Side-chain replacements in an antibody Fv against GlpE

The target is the bacterial thiosulfate sulfurtransferase GlpE: MSTFKHLSVDQAQQLLQDDNCQIVDIRDQQSYSLNHIEGATHLHNENVAGFVDAADKNAPLIVYCYHGNSSQGAAQYFANQGFAEVYSMDGGFEQWRQLYPSVSDN

The starting Fv: VH: QVQLLESGAVLARPGTSVKISCKASGFTFGEYGMHWVKQRPGQGLEWIGGNYNPLFPAMYDPKFQGRVTITADTSTSTVFMELSSLRSEDTAVYYCARDAQSSLDYWGQGTLVTVSS VL: DIQMTQSPSSLSASVGDRVTITCKASQDIYNDVSWYQQKPEKAPKSLIYYTDRLEDGVPSRFSGSGSGTDYTLTISSLQPEDFATYYCLQDYSSPLTFGGGTKVEIK

The predicted pose of the binder on its target:
């Protein structure tokens, strides 16, 4: 299957209780540094290829952005790269931070 | 200051293709998504597609059924939209817009495409 | 796809009137709505994003509100330069969808 699924913020929170779940943040660097979901890897031009090469493609992958739109394109890209279970989080980080904890780099 | 400058008006025949451009200045091009929006004469706004994040391929409204391709040239800070198999209902103004991920905050001046038989 | 039902489609009002324009989404869009003003022969101009946040340079007579499926643009005291067509946009889920527009005419 070469497509992604939608995931609500509540479903994402539940799925992240699984140690096997991977999560990536595709927002800009400043937004990530300021506040992001705990455990999220920040993806940018320099590390996307390395992430794809190193990741467990059979493990669940959650992709999020600000609002849940950019992450759909990204999720489709990862599905095309062989990730078996890819989600785009609806509502993105902006909805997550209204409901659940987040962390900062500084 | 942020500016989006679109290419000039186009007169095209049905069944041909058109490629229009949107040159960005005043911001770091690769940090924002870019979208295309259609407006037929006297009608409302209609999203065509865009690359929500420059790291990843564009997404499209299915209504265009694979007729639209959005590309970018980061060396010239320019986004392109190519629309193929032109039909009379493709006569419209085409806007490019910058995605600040909470709004389409800056827009080009629009490109009129006229499809006439 | 998320449908955005915008109402009214047109209205006439006098300078100084309070104008209210609504958009109803076919599902919860979690405040991910923005509002645009378009004057004839011009590109749209962003007014409000994320329900109630004004873009820079937008007069304070413009405000937004709402939650869930119901969202509102308000112009508290209509000015002659506010004659335009207004659109809402949901940016919660692809494809992005605009409301049908509201043409505001000055009496």
């Amino acid at each position: 299957m070469s497509t992604f699924k939608h995931l609500s913020v509540d479903q994402a929170q539940q799925l992240l209780q699984d140690d096997n779940c991977q999560i990536v943040d595709i927002r800009d660097q400043q937004s990530y540094s300021l506040n992001h979901i705990e455990g999220a890897t920040h993806l940018h031009n320099e590390n996307v290829a390395g992430f794809v090469d190193a990741a467990d493609k059979n493990a669940p992958l959650i992709v999020y952005c600000y609002h849940g739109n950019s992450s759909q394109g990204a999720a489709q890209y990862f599905a095309n790269q062989g990730f078996a279970e890819v989600y785009s989080m609806d509502g993105g980080f902006e909805q997550w931070r209204q409901l659940y904890p987040s962390v900062s780099d500084n | 200051q942020v500016q989006l400058l679109e290419s000039g008006a186009v007169l095209a025949r049905p069944g041909t293709s058109v490629k229009i451009s949107c040159k960005a200045s005043g911001f770091t091009f690769g940090e924002y998504g870019m979208h295309w929006v259609k407006q037929r004469p006297g009608q409302g706004l209609e999203w065509i597609g865009g690359n929500y994040n420059p790291l990843f391929p564009a997404m499209y409204d299915p209504k265009f059924q694979g007729r639209v391709t959005i590309t970018a040239d980061t060396s010239t800070s320019t986004v392109f939209m190519e629309l193929s198999s032109l039909r009379s209902e493709d006569t419209a103004v085409y806007y490019c817009a910058r995605d600040a991920q909470s709004s389409l905050d800056y827009w080009g001046q629009g490109t009129l495409v006229t499809v006439s038989s | 796809d998320i449908q955005m039902t915008q109402s009214p489609s047109s209205l006439s009002a006098s300078v100084g009137d309070r104008v209210t324009i609504t958009c109803k989404a076919s599902q919860d869009i979690y405040n991910d709505v923005s509002w645009y003003q378009q004057k004839p022969e011009k590109a749209p101009k962003s007014l409000i994003y994320y329900t109630d946040r004004l873009e820079d340079g937008v007069p304070s007579r413009f405000s937004g509100s709402g939650s869930g499926t119901d969202y509102t643009l308000t112009i508290s005291s209509l000015q002659p330069e506010d004659f335009a067509t207004y659109y809402c946009l949901q940016d919660y889920s692809s494809p992005l969808t605009f409301g049908g527009g509201t043409k505001v005419e000055i009496k």

Every structure here is modelled, and every effect on binding is predicted from those structures rather than measured. Numbering runs sequentially along each chain. Binder residues carry VH or VL, and all others belong to the target.

At the start, CDR-H2 lies against a largely nonpolar patch, with VH F56 on I26, A74, Y77 and F78, and VH L55 on H44 and N45. CDR-H3 meets Y66, H67 and S70. In CDR-L3, VL D91 hydrogen-bonds to N69 and VL Y92 rests on D90. Each step is compared with the parent, the best design so far.

Step 1. VL D32L with VL Y92S gives a predicted loss. In the parent, VL D32 grazes H67 and VL Y92 lies against D90. The variant has no reliable pose, so the cost of removing a carboxylate cannot be separated from that of removing a ring. The starting design stays.

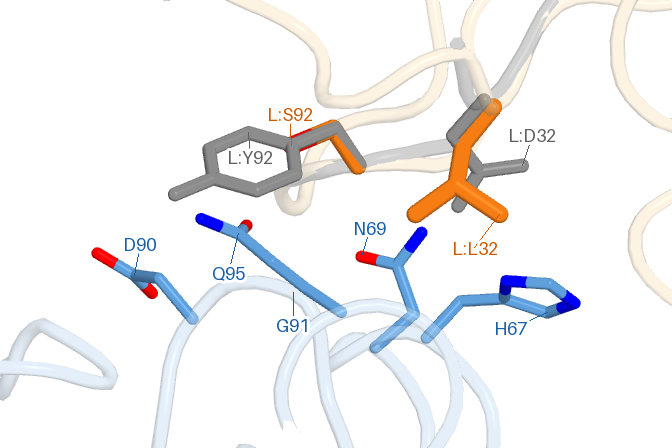
VL Y92S and D32L are overlaid on the parent's pose near H67, N69 and D90, with old side chains gray, new ones orange and target residues blue. Here and below, any dashes link polar atoms that lie close in one sampled model; the discussion ignores those that don't recur across predictions.

Step 2. With VH Y52S and VL Y50L, the modelled interaction gets stronger. The small VH serine keeps the tyrosine's contact with S70 but leaves N69, which gains a hydrogen bond from VH S102 as that residue leaves H67. VH N53 now reaches I26, while VL L50 loses the tyrosine's faint touch on H67. Both replacements carry forward.

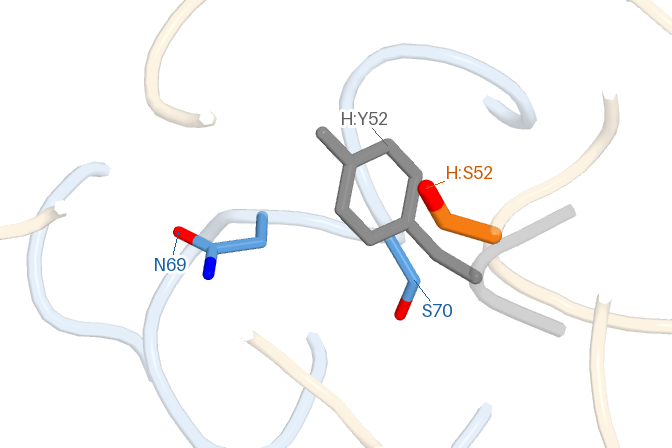
VH Y52S beside target N69 and S70.

Step 3. VL L50Y is computed to be favorable. The restored tyrosine packs against H67, plausibly because its ring reaches an imidazole that leucine cannot. This new parent differs from the start only by VH Y52S, which isolates that replacement as a predicted gain.

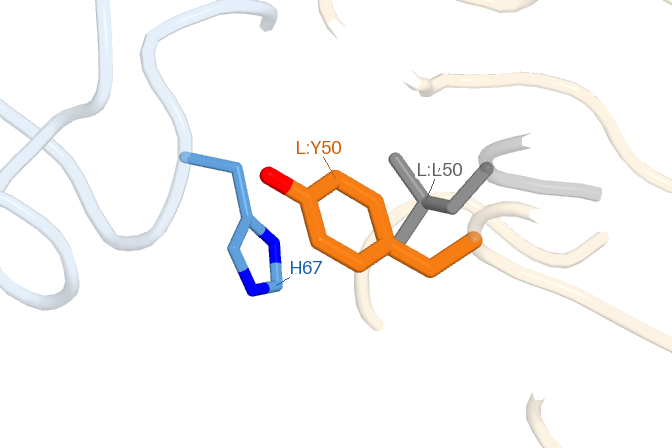
VL L50Y beside target H67.

Step 4. VH S52H makes the modelled interaction much weaker. Histidine touches N69 as well as S70, but VH N53 comes off I26 and VL S93 loses its hydrogen bond to Q72. In these surroundings, the ring may unsettle contacts elsewhere. The parent keeps serine.

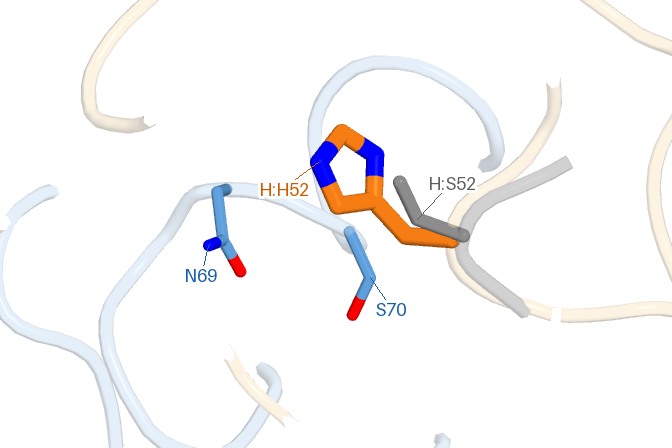
VH S52H with target N69 and S70.

Step 5. VL Y30W leaves predicted binding about the same. Tyrosine lies on D90, whereas tryptophan lies on Q95, so the larger ring appears just to trade partners. It is not kept.

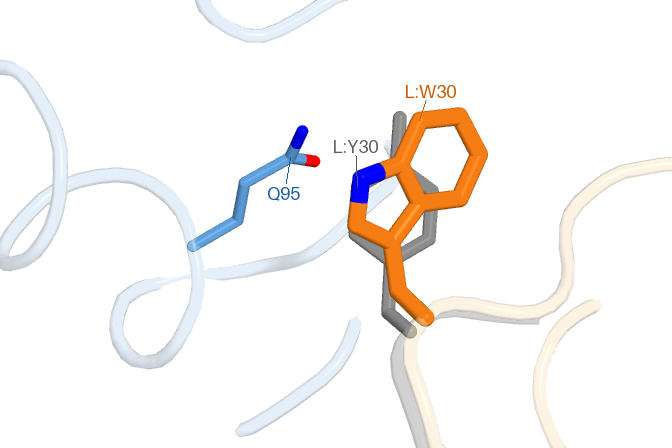
VL Y30W near target Q95, with the parent overlaid on the new pose.

Step 6. VH S52H, VL S93H and VL S94I together bring a predicted gain. VL H93 gives up serine's bond to Q72 and instead packs against and hydrogen-bonds to H6 and D90, as suits a ring that can both donate and accept. VL I94 takes up Q72 through packing and a backbone hydrogen bond, where serine had no stable contact. VH H52 again touches N69 and S70, VH N53 leaves I26, and VL Y92 loses a bond to D90. Since VH S52H alone was unfavorable, the VL pair seems to make the difference. All three carry forward.

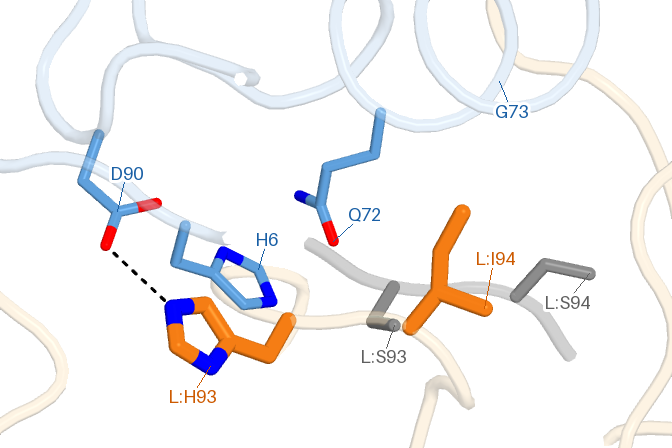
VL S93H and S94I among target H6, Q72, G73 and D90.

Step 7. VH F56Y is computed to be strongly unfavorable. Tyrosine keeps A74 and Y77 and adds G73, but loses I26 and F78. VH L55 also leaves H44, though VL Y30 gains Q95. The hydroxyl may keep the ring from settling against the nonpolar residues in this parent, which is retained.

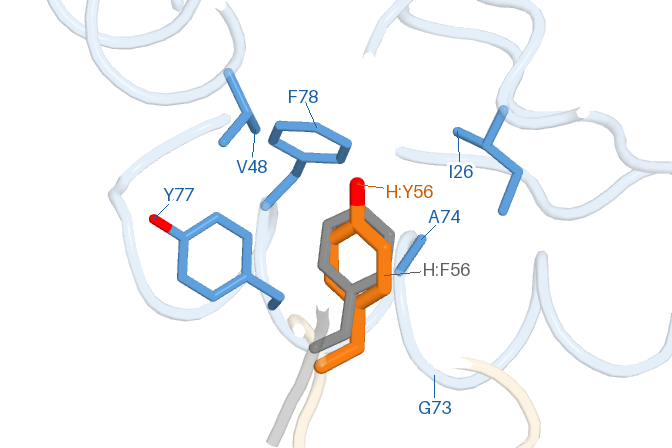
VH F56Y with target I26, G73, A74, Y77 and F78.

Step 8. A large predicted loss follows VL D32R, Y50F and Y92T. In the parent, VL D32 hydrogen-bonds to N69, VL Y50 brushes H67, and VL Y92 packs on D90 while its backbone bonds to Q72. The variant finds no dependable pose. The charge reversal, the missing hydroxyl and the lost ring could each contribute, and none is kept.

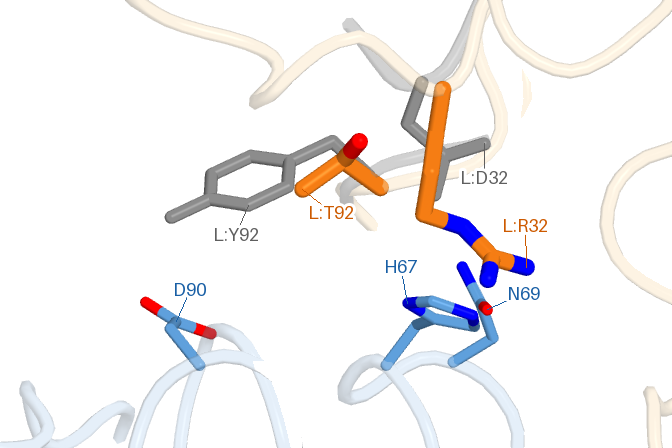
VL Y92T and D32R overlaid on the parent's pose near target H67, N69 and D90.

Step 9. With VL D91N, the modelled interaction gets far weaker. The backbone hydrogen bond to N69 disappears, asparagine makes no lasting target contact, and the pose shifts. The two side chains are similar in size, so the carboxylate may be what holds this loop in position. Aspartate stays.

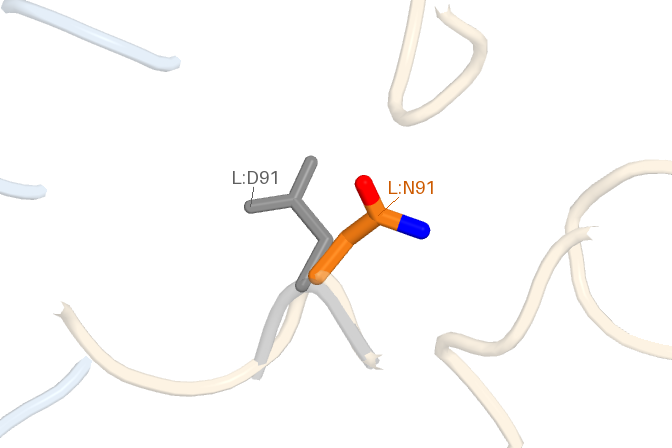
VL D91N, with the parent overlaid on the new pose and no target residue near enough to draw.

Step 10. VH L55Y and F56R, combined with VL D32Q and Y50H, are computed to be very unfavorable. No trustworthy pose remains. The set alters VH L55 on H44, N45 and V48, VH F56 on its nonpolar patch, and the VL contacts with N69 and H67. Arginine seems poorly suited to that patch, but its share is unknown. The parent stands.

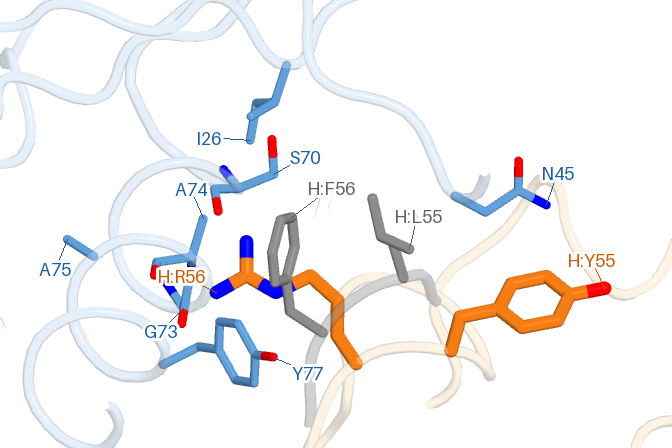
VH F56R and L55Y overlaid on the parent's pose near target I26, N45, A74 and Y77.

Step 11. VH N53D, F56Y, Q101E and S102D yield a predicted gain. VH E101 packs against Y66, which glutamine only skimmed. VH D102 hydrogen-bonds to H67, a natural partner for a carboxylate, where serine only grazed N69. VH D53 remains marginal at I26 and S70. VH Y56 holds A74 and Y77 and again loses I26 and F78. Given step 7, the acidic replacements as a group may offset or accommodate the tyrosine. All four carry forward.

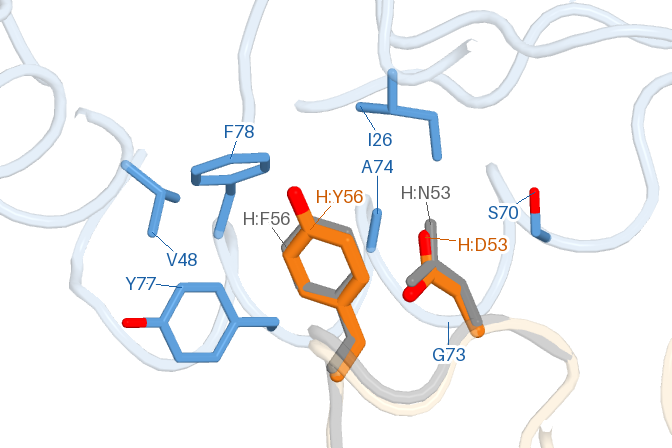
VH F56Y and N53D near target I26, S70, A74, Y77 and F78.

Step 12. The modelled interaction strengthens with VL Y30L. Leucine packs against Q95, which tyrosine scarcely reaches in this parent, and the backbone of VH E101 gains a hydrogen bond to N69. Tryptophan also reached Q95 without benefit, so the compact shape may matter more than the contact itself. Leucine is kept.

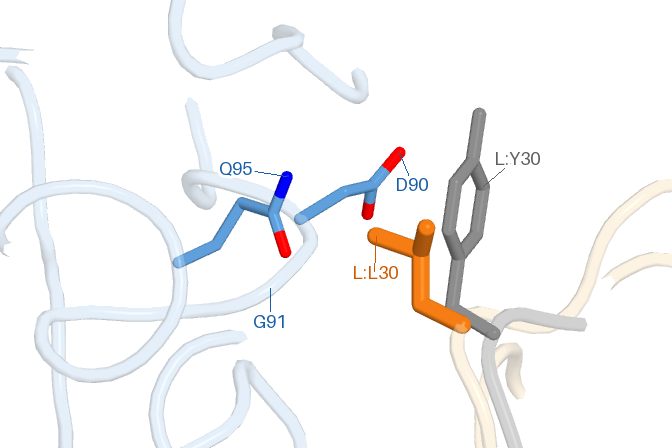
VL Y30L near target D90, G91 and Q95.

Step 13. VH Y56M gives a predicted loss. Both side chains touch G73, A74 and Y77, so the contacts do not explain it. A rigid ring may cover this helix face better than a flexible chain. Tyrosine stays.

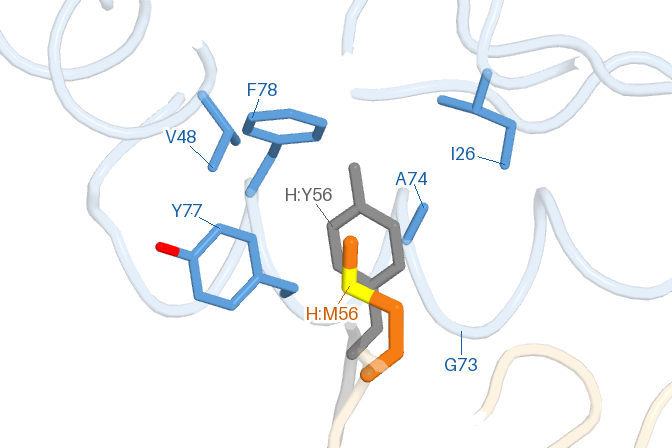
VH Y56M with target G73, A74 and Y77.

Step 14. VH D102S is computed to be roughly neutral. Serine bonds to N69 instead of H67, while VH E101 and VL D91 each lose a hydrogen bond to N69. The polar network seems able to rearrange, making this charge dispensable here. The parent is unchanged.

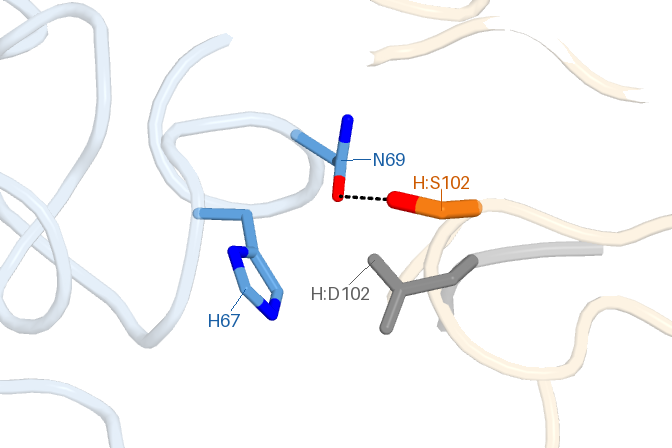
VH D102S with target H67 and N69.

Step 15. VL I94N makes little predicted difference. The backbone bond to Q72 survives, the side-chain packing goes, and VH M59 moves from Q76 to Q72. The main chain may supply what matters most at this position. Isoleucine is retained.

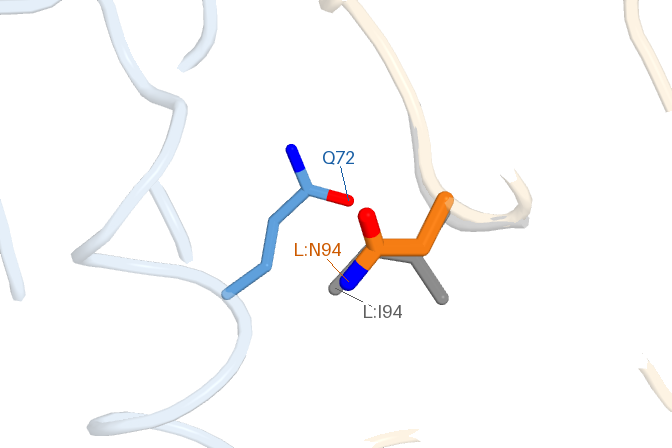
VL I94N beside target Q72.

Step 16. VH D53T and Y56I with VL Y92W produce a large predicted loss. Tryptophan spreads beyond D90 onto H6, G68, N69 and Q72, but VL H93 loses its bond to H6, VH H52 leaves N69 and VH M59 leaves Q76. VH I56 keeps tyrosine's partners, VH T53 has no stable contact, and VH L55 gains I26 and L43. The added packing may come at the expense of better-fitting contacts, though no single replacement can be blamed. The set is dropped.

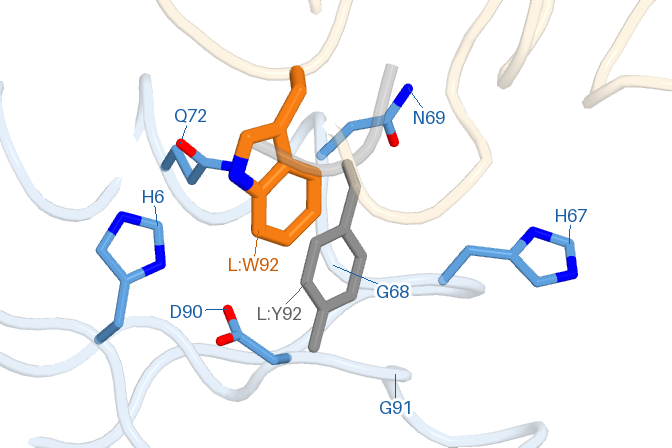
VL Y92W among target H6, G68, N69, Q72 and D90.

Step 17. With VH Y56L, VL D91E and VL H93S, the modelled interaction is much weaker. No convincing pose emerges. The set removes the ring on G73, A74 and Y77, lengthens the acid at N69, and removes the imidazole linking H6 and D90. Any of these could matter, and the parent stays.

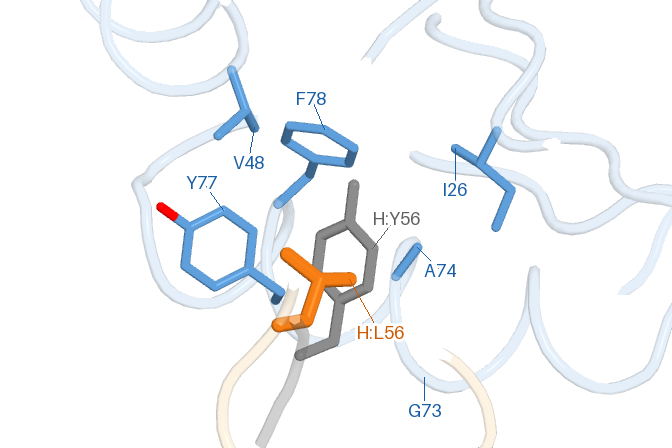
VH Y56L overlaid on the parent's pose near target G73, A74 and Y77.

Step 18. VH E101V with VL L30S, Y50S and I94D is computed to be strongly unfavorable. Valine loses Y66 and the backbone bond to N69, only brushing H67 and N69. VL S30 hardly reaches Q95, VL S50 leaves H67, and VL D32 loses its bond to N69. VL D94 keeps both kinds of contact with Q72, and VH Y56 gains I26. The shorter side chains probably leave too much surface uncovered. None is kept.

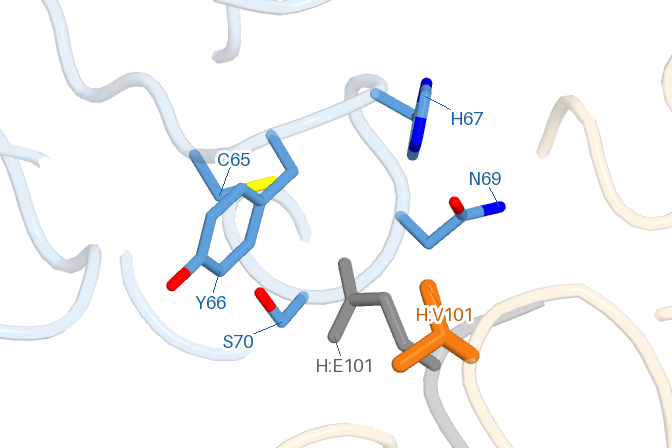
VH E101V near target Y66, H67 and N69.

The best design is the one from step 12, with a confidently modelled interface and a large predicted gain over the start. It carries VH Y52H, N53D, F56Y, Q101E and S102D, and VL Y30L, S93H and S94I.

Its sequence: VH: QVQLLESGAVLARPGTSVKISCKASGFTFGEYGMHWVKQRPGQGLEWIGGNHDPLYPAMYDPKFQGRVTITADTSTSTVFMELSSLRSEDTAVYYCARDAEDSLDYWGQGTLVTVSS VL: DIQMTQSPSSLSASVGDRVTITCKASQDILNDVSWYQQKPEKAPKSLIYYTDRLEDGVPSRFSGSGSGTDYTLTISSLQPEDFATYYCLQDYHIPLTFGGGTKVEIK

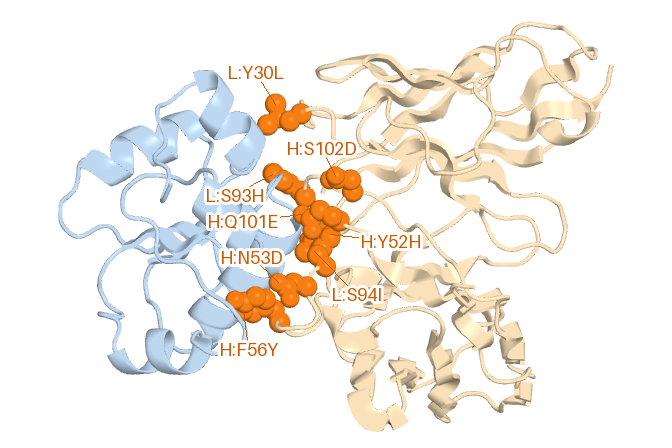
The final complex, with the target pale blue, the binder pale orange and the side chains that differ from the start as orange spheres.

The predictions favor a polar network around N69, built from VL D91, VL D32 and the backbone of VH E101. VL D91 has the clearest support, since even asparagine is a poor substitute. Beside this network, they favor tyrosine at VL 50 against H67 and a compact leucine at VL 30 against Q95. The best design also has glutamate at VH 101 on Y66, tyrosine at VL 92 on D90 and histidine at VL 93 bridging H6 and D90, though these were only tested alongside other replacements.

On the helix face around A74 and Y77, the predictions favor an aromatic ring at VH 56, with VH L55 covering H44, N45 and V48 next to it. VH 102 accepts aspartate or serine, and VL 94 accepts isoleucine or asparagine, both of which keep the backbone bond to Q72.

They argue against disturbing the acids at N69, replacing the VH 56 ring with a nonaromatic chain, shortening several contacting side chains at once, or adding bulk merely to touch more of the target. Context also matters: VH H52 and VH Y56 each bring a large predicted loss when introduced alone, and are favored only together with their companion replacements.